# Substitutions in a helical minibinder against a Bacillota NAD(P)H oxidoreductase

Target, an NAD(P)H oxidoreductase from Bacillota: MKTTIFTFHPQLKTGSRINKELAEAATGAGYDVRDMYQLYPNFDIDVKTEQKILEDSDRIVLQFPIYWYQTPALMKQWFDAVFEYGWAYGSTGTALQGKEVMLVASFGASATDYQLDGRFQVTVEELLKPITTIQFLTGLSFSEPFIITASLNTSDKDITEQAQAFLARLSEK

Starting minibinder, 78 residues: SEKIERRKRAIHRGIPELKWWLADYYAELEQLQEELAGAGGAEAAAIEEEIEEVQGDIAADQAMIESLEQTLEELDAQ

Computed backbone of the complex, before any changes:
């Protein structure tokens, strides 16, 4: 099984200790990790290259922080540019059918804030639904997401434990 | 064209993301400068190294913002 990890964090190396550690742990375990903001700092996506990488992947891992309850801007651009009619969807658009997607989403506030009776009156599952709904047009299969809350306030111990849990999750078939 | 307009919209969303990190880096720099004022010896040297790293991060973030702003001007001229 070929797993490709797409990391959409604008400041991966410096701005998020947990996201950095997850990406580094995956790289150290031999996974193909693509730092998308580093590859496309001016938002000019190489669509054919991205499509070829996706075609060669059995599992697509999308790692990103939630910004204003949505995906980062480059991640949205990547979907808009790469998921073309006739390739990703439409009667001839079968390139993504049956491929697995695992979301690795980080949320800055605590788990209790992301509850219907919490501060934001919305769950993390509800915030991810606009992304997982893509499955109905593309035939992608979304597996259980890997959720990180309180990402702006994570201890060194919690970071290490999450990195090990992430690697264990990636090793599952 | 639609490709150009889509890219411009994405850049308009991306610049605020970078500005948010820039604000976080400035807050970190302020905190480190306060810690340095109370430190000496090896502790001060370690904090100075962290300050240099944060200043590099600020410069890189600003360069990304400037590059995107220039790209918008070029795309608007088309």
């Amino acid at each position: 099984m070929k797993t490709t990890i797409f990391t959409f964090h604008p400041q991966l190396k410096t701005g998020s200790r947990i996201n950095k550690e997850l990406a580094e742990a995956a790289t150290g375990a031999g996974y193909d990790v693509r730092d998308m903001y580093q590859l496309y700092p001016n938002f000019d996506i190489d669509v054919k290259t991205e499509q070829k990488i996706l075609e060669d992947s059995d599992r697509i891992v999308l790692q990103f922080p939630i910004y204003w309850y949505q995906t980062p801007a480059l991640m949205k651009q990547w979907f808009d540019a790469v998921f073309e009619y006739g390739w990703a969807y439409g009667s001839t658009g079968t390139a993504l059918q049956g491929k697995e997607v695992m979301l690795v989403a980080s949320f800055g506030a605590s788990a209790t804030d992301y509850q219907l009776d919490g501060r934001f009156q919305v769950t993390v599952e509800e915030l991810l639904k606009p992304i997982t709904t893509i499955q109905f047009l593309t035939g992608l299969s979304f597996s259980e997401p890997f959720i990180i809350t309180a990402s702006l306030n994570t201890s060194d111990k919690d970071i290490t434990e999450q990195a090990q849990a992430f690697l264990a999750r990636l090793s599952e078939k | 064209s639609e490709k150009i307009e889509r890219r411009k919209r994405a850049i308009h969303r991306g610049i605020p993301e970078l500005k948010w990190w820039l604000a976080d880096y400035y807050a970190e720099l302020e905190q480190l400068q306060e810690e340095l004022a109370g430190a000496g010896g090896a502790e001060a040297a370690a904090i100075e190294e962290e300050i240099e790293e944060v200043q590099g991060d600020i410069a890189a973030d600003q360069a990304m913002i400037e590059s995107l702003e220039q790209t918008l001007e070029e795309l608007d001229a088309q």

The site combines target loops, which carry Q11, T14, N42, F43 and Y67, with helical residues including Y37, A73, Q77 and D80. Binder helix 1 supplies most of the starting contacts, and helix 2 reaches the loops at target T14, N42 and F43.

All structures and changes in binding come from computation, not experiment. Each variant is built on and compared with the baseline, the best design up to that point. Target residues are labelled as such, and all others belong to the binder.

## Aromatic residues beside the target's H9–S16 loop

Y25F removes the hydroxyl from a helix 1 tyrosine that lies against target Q11 and T14 and hydrogen bonds to the latter. The substitution is expected to enhance affinity. F25 retains both packing contacts without the hydrogen bond, suggesting that the ring is the useful part and that the hydroxyl may not repay the cost of shedding water. This variant becomes the baseline.

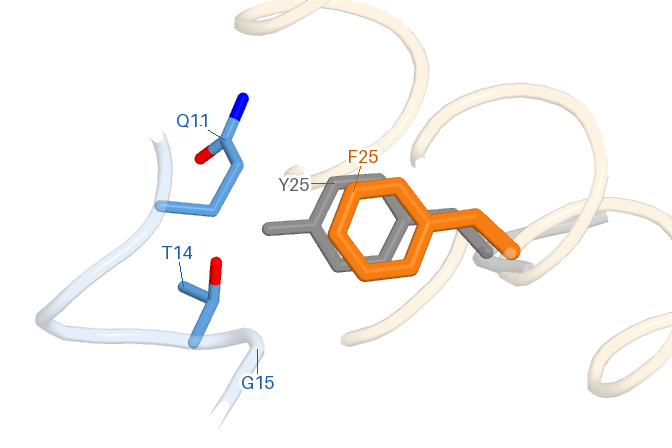
Y25F, with the old side chain in gray, the new one in orange, and target Q11, T14 and G15 in blue. Dashes in these pictures mark polar contacts in a single prediction; the text goes by what most predictions agree on, which may be fewer bonds.

One turn away, W21Q replaces a tryptophan that rests on target H9, Q11 and G15 and hydrogen bonds to target Y67. A large reduction in affinity is expected, and the variant cannot be placed reliably on the target. Glutamine can donate a hydrogen bond, but probably cannot replace the broad indole surface against the loop.

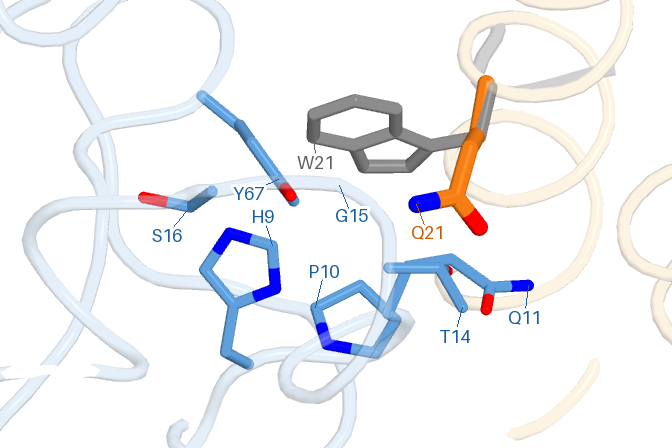
W21Q overlaid on the baseline pose, near target H9, Q11, G15 and Y67.

## Helix 1 contacts around target Y37, F43 and A73

E17I+D57N alters an acidic residue on each helix. E17 hydrogen bonds to target Y37 and the backbone of target A73 while packing against target Y67, P72 and A73; D57 touches target T14. Together the substitutions are expected to reduce affinity sharply, and no dependable complex emerges. Isoleucine cannot form the glutamate's hydrogen bonds, a plausible cause, although D57N may contribute.

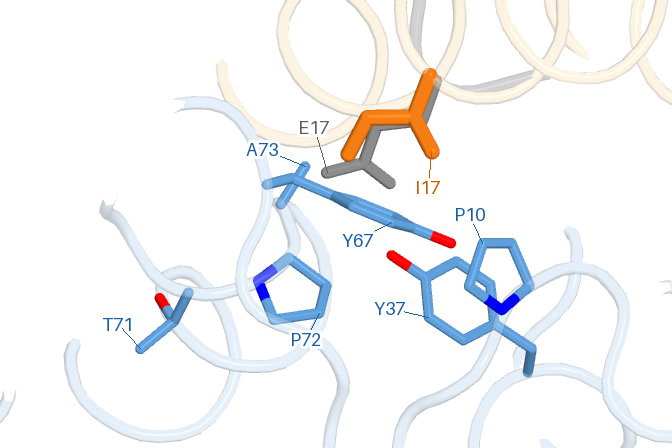
E17I overlaid on the baseline pose, with target Y37, Y67, P72 and A73.

E17N+M64K puts an amide in place of the same hydrogen-bonding glutamate and changes a helix 2 methionine that grazes target P10 and Q11. Expected affinity falls steeply, with the binding geometry unresolved. Asparagine may be too short to bridge target Y37 and A73, and lysine may bring charge into an unsuitable spot. The pair does not separate these effects.

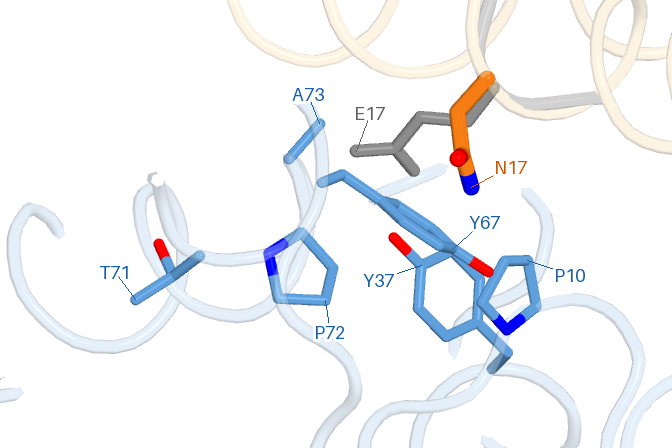
E17N superimposed on the baseline pose, beside target Y37, Y67, P72 and A73.

R7A+A10S affects the patch around target F43. R7 lies along target F43 and D44 and hydrogen bonds to the backbone of target N42, while A10 sits against target F43 and Q77. This variant is expected to reduce affinity greatly, and its contacts cannot be assigned. Truncating the arginine presumably gives up both packing and bonding, and serine may add unwelcome polarity beside the aromatic ring.

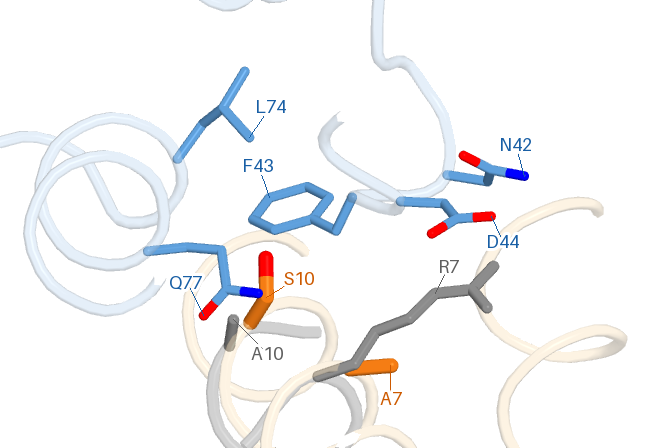
R7A+A10S overlaid on the baseline pose, with target N42, F43, D44 and Q77.

R13L exchanges an arginine that contacts target A73 and K76 for a shorter, nonpolar residue. The expected effect is reduced affinity. With no trustworthy pose the cause remains open, though the position may suit a polar side chain. The baseline still carries Y25F alone.

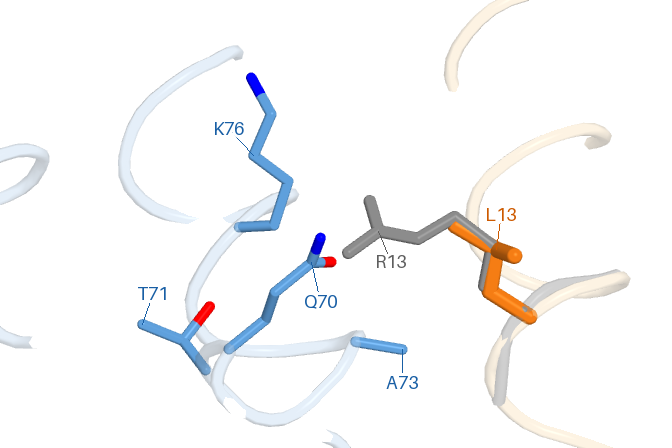
R13L beside target Q70, T71, A73 and K76.

## Positions facing target P10 and A73

R13E+M64W reverses the charge next to target A73 and K76 and enlarges the methionine that brushes target P10 and Q11. The combination is expected to enhance affinity substantially. W64 packs against target P10, Y37 and P41 and hydrogen bonds to the backbone of that last proline, whereas E13 only skims target A73. Elsewhere, R6 gains contact with target A81, and W20 with target L152.

The indole plausibly covers surface that methionine leaves unused, since proline and tyrosine rings are good partners for an aromatic face. Glutamate could also relieve repulsion near target K76, and neither substitution is tested alone. Both join Y25F in the baseline.

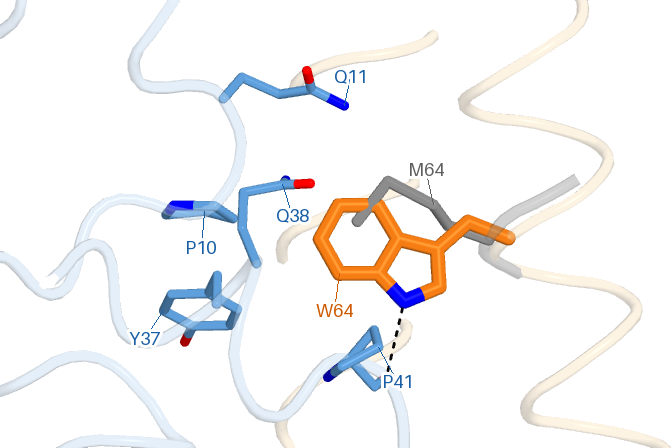
M64W among target P10, Q11, Y37, Q38 and P41.

L18H changes a helix 1 leucine in only marginal contact with target P10 and Q11. It is expected to reduce affinity severely, leaving no well-defined binding mode. Such light contacts do not explain the result; the polar ring might instead disturb the binder's own packing.

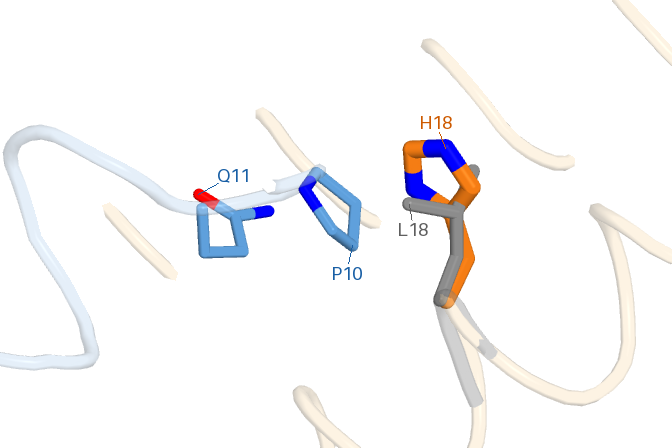
L18H overlaid on the baseline pose, near target P10 and Q11.

## The target's N42–D44 loop and Q77–A81 helical face

R7K+L68I makes conservative changes on both helices. R7 bonds to the target N42 backbone and leans on target F43 and D44, and L68 meets target N42 and F43 from helix 2. Affinity is expected to be much reduced, and the complex is uncertain. Preserving charge and hydrophobicity appears insufficient here, which points to side-chain shape.

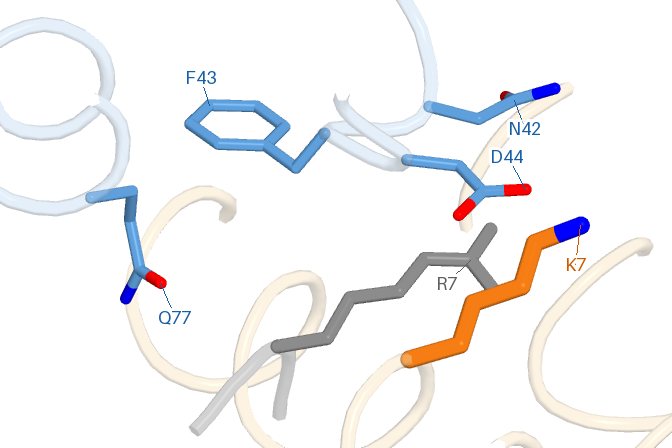
R7K from the R7K+L68I variant, with target N42, F43, D44 and Q77.

L68I alone isolates the leucine lying against target N42 and F43. This too is expected to reduce affinity greatly, again without a reliable pose, so it could account for the preceding result. Isoleucine branches closer to the backbone and may fit the loop poorly or sit less comfortably in helix 2.

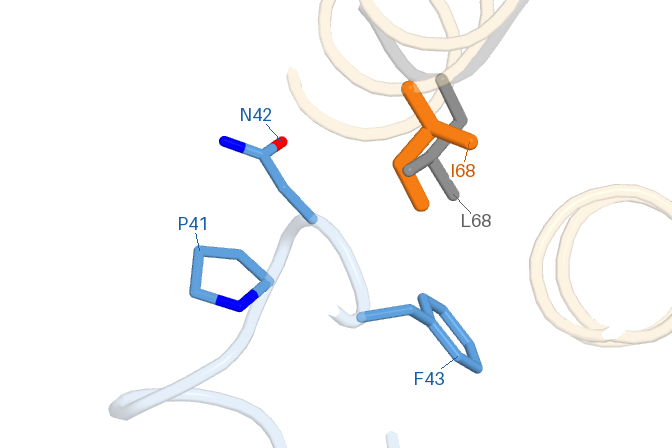
L68I next to target P41, N42 and F43.

R7K alone tests the arginine that spans target N42, F43 and D44. A reduction in affinity is expected, though smaller than for L68I. K7 forms a salt bridge with target D44 but loses the backbone hydrogen bond and the contact with target F43. R6 also parts from target A81, and L68 from target N42. The ion pair apparently cannot compensate for the bonding and packing that arginine offers.

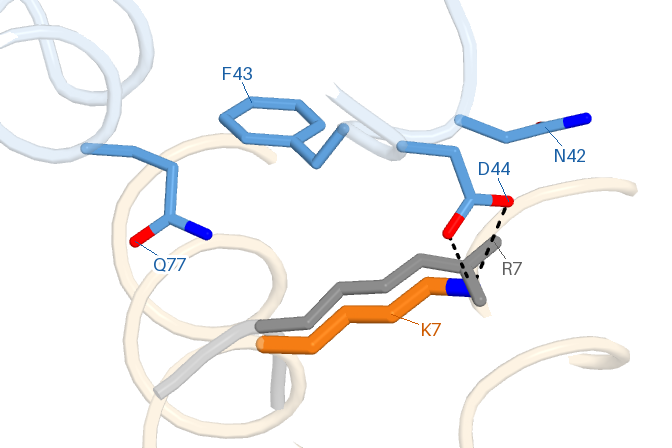
R7K as a single substitution, beside target N42, F43, D44 and Q77.

R6K makes the same exchange at the neighbouring arginine, which stretches across target Q77, D80 and A81. It is expected to reduce affinity. K6 keeps only target D80, with which it now forms a salt bridge. As at position 7, broad contact seems to be worth more than a localized charge pair.

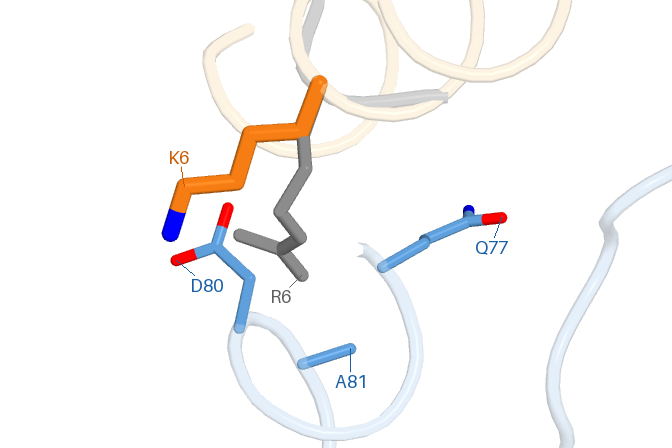
R6K facing target Q77, D80 and A81.

## Across the interface at target Q11, F43 and A73

E17I, now unaccompanied, removes the carboxylate that links target Y37 to the target A73 backbone. The substitution is expected to reduce affinity markedly, and no convincing placement is obtained. It is therefore damaging without D57N, probably because a branched hydrocarbon leaves those polar groups without a partner.

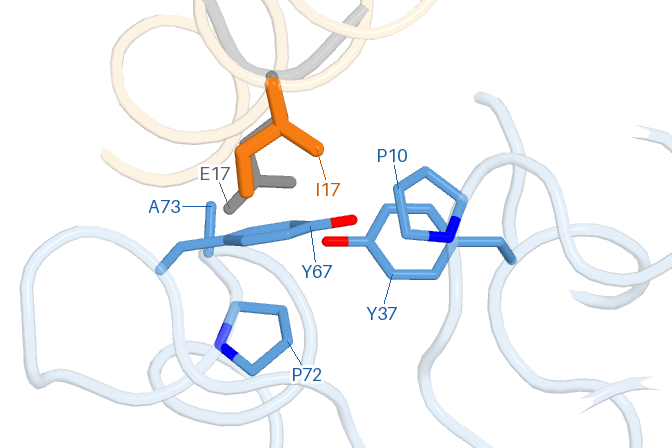
E17I alone, overlaid on the baseline pose near target Y37, Y67, P72 and A73.

R7K+G14Y pairs lysine at the target N42–D44 contact with tyrosine in place of a helix 1 glycine that scarcely reaches target F43 and A73. Expected affinity drops far below the baseline, and the new contacts are unresolved. The loss exceeds that of R7K alone, suggesting that position 14 has little room for a ring.

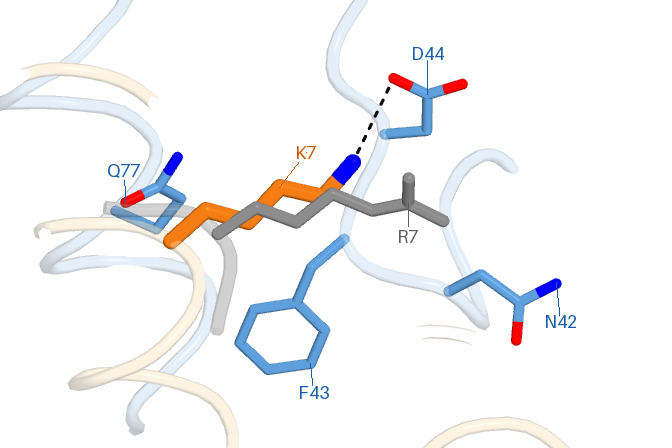
R7K from the R7K+G14Y variant, with target N42, F43, D44 and Q77.

E17V+D61S shortens both the glutamate bonded to target Y37 and A73 and a helix 2 aspartate that hydrogen bonds to target Q11. The pair is expected to reduce affinity strongly and yields no credible pose. Valine, like isoleucine, lacks hydrogen-bonding groups on its side chain, which may be explanation enough. The share due to D61S is unknown.

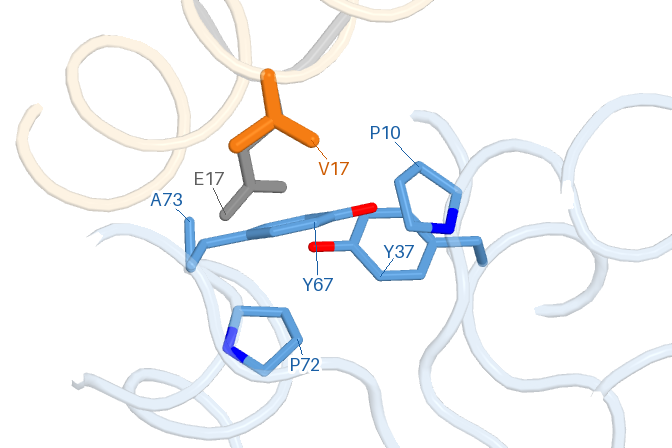
E17V superimposed on the baseline pose, with target Y37, Y67, P72 and A73.

R7K+L68Q replaces the arginine on the target N42–D44 loop and makes the leucine against target N42 and F43 polar. A large reduction in affinity is expected, with the binder's position left uncertain. Since R7K alone costs less, glutamine likely adds to the loss by removing a fitted hydrophobic contact.

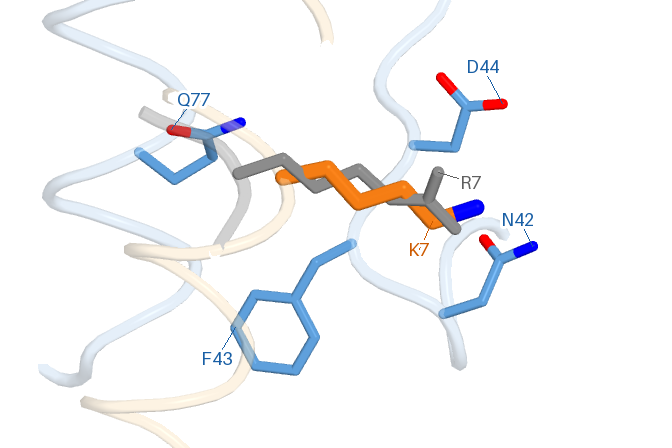
R7K from R7K+L68Q, overlaid on the baseline pose near target N42, F43 and D44.

## The interface as a whole

The best design is Y25F+R13E+M64W, a combination expected to enhance affinity greatly over the start.

Its sequence: SEKIERRKRAIHEGIPELKWWLADFYAELEQLQEELAGAGGAEAAAIEEEIEEVQGDIAADQAWIESLEQTLEELDAQ

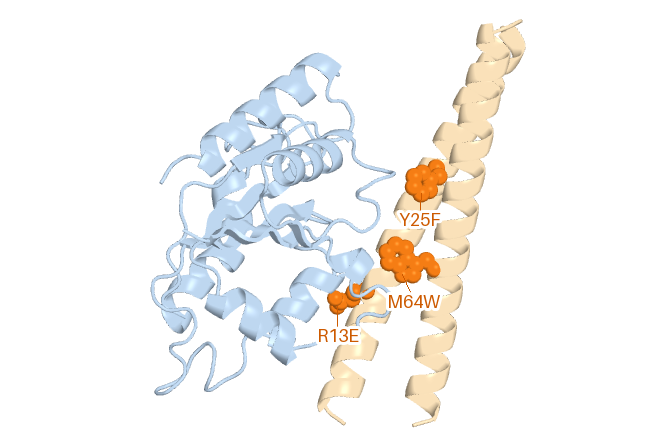
The final complex, with the target in pale blue, the binder in pale orange, and E13, F25 and W64 as orange spheres.

The predictions favor aromatic side chains against the target's loops: W21 at target H9, Q11, G15 and Y67, and F25 at target Q11 and T14. W64, assessed only together with E13, extends this coverage to target P10, Y37 and P41. Position 17 is best served by glutamate, which reaches both target Y37 and the target A73 backbone.

Around target F43, the preferred arrangement has arginine at 7 and leucine at 68, alongside A10, I11 and probably a small residue at 14. R6 covers the adjacent target helix. W20, D57 and D61 add contacts whose individual value is untested.

The predictions argue against shorter or nonpolar residues at 17, polar replacements for L18, W21 or L68, and isoleucine at 68. They also disfavor lysine at 6 or 7, where a new salt bridge comes at the expense of arginine's wider contact.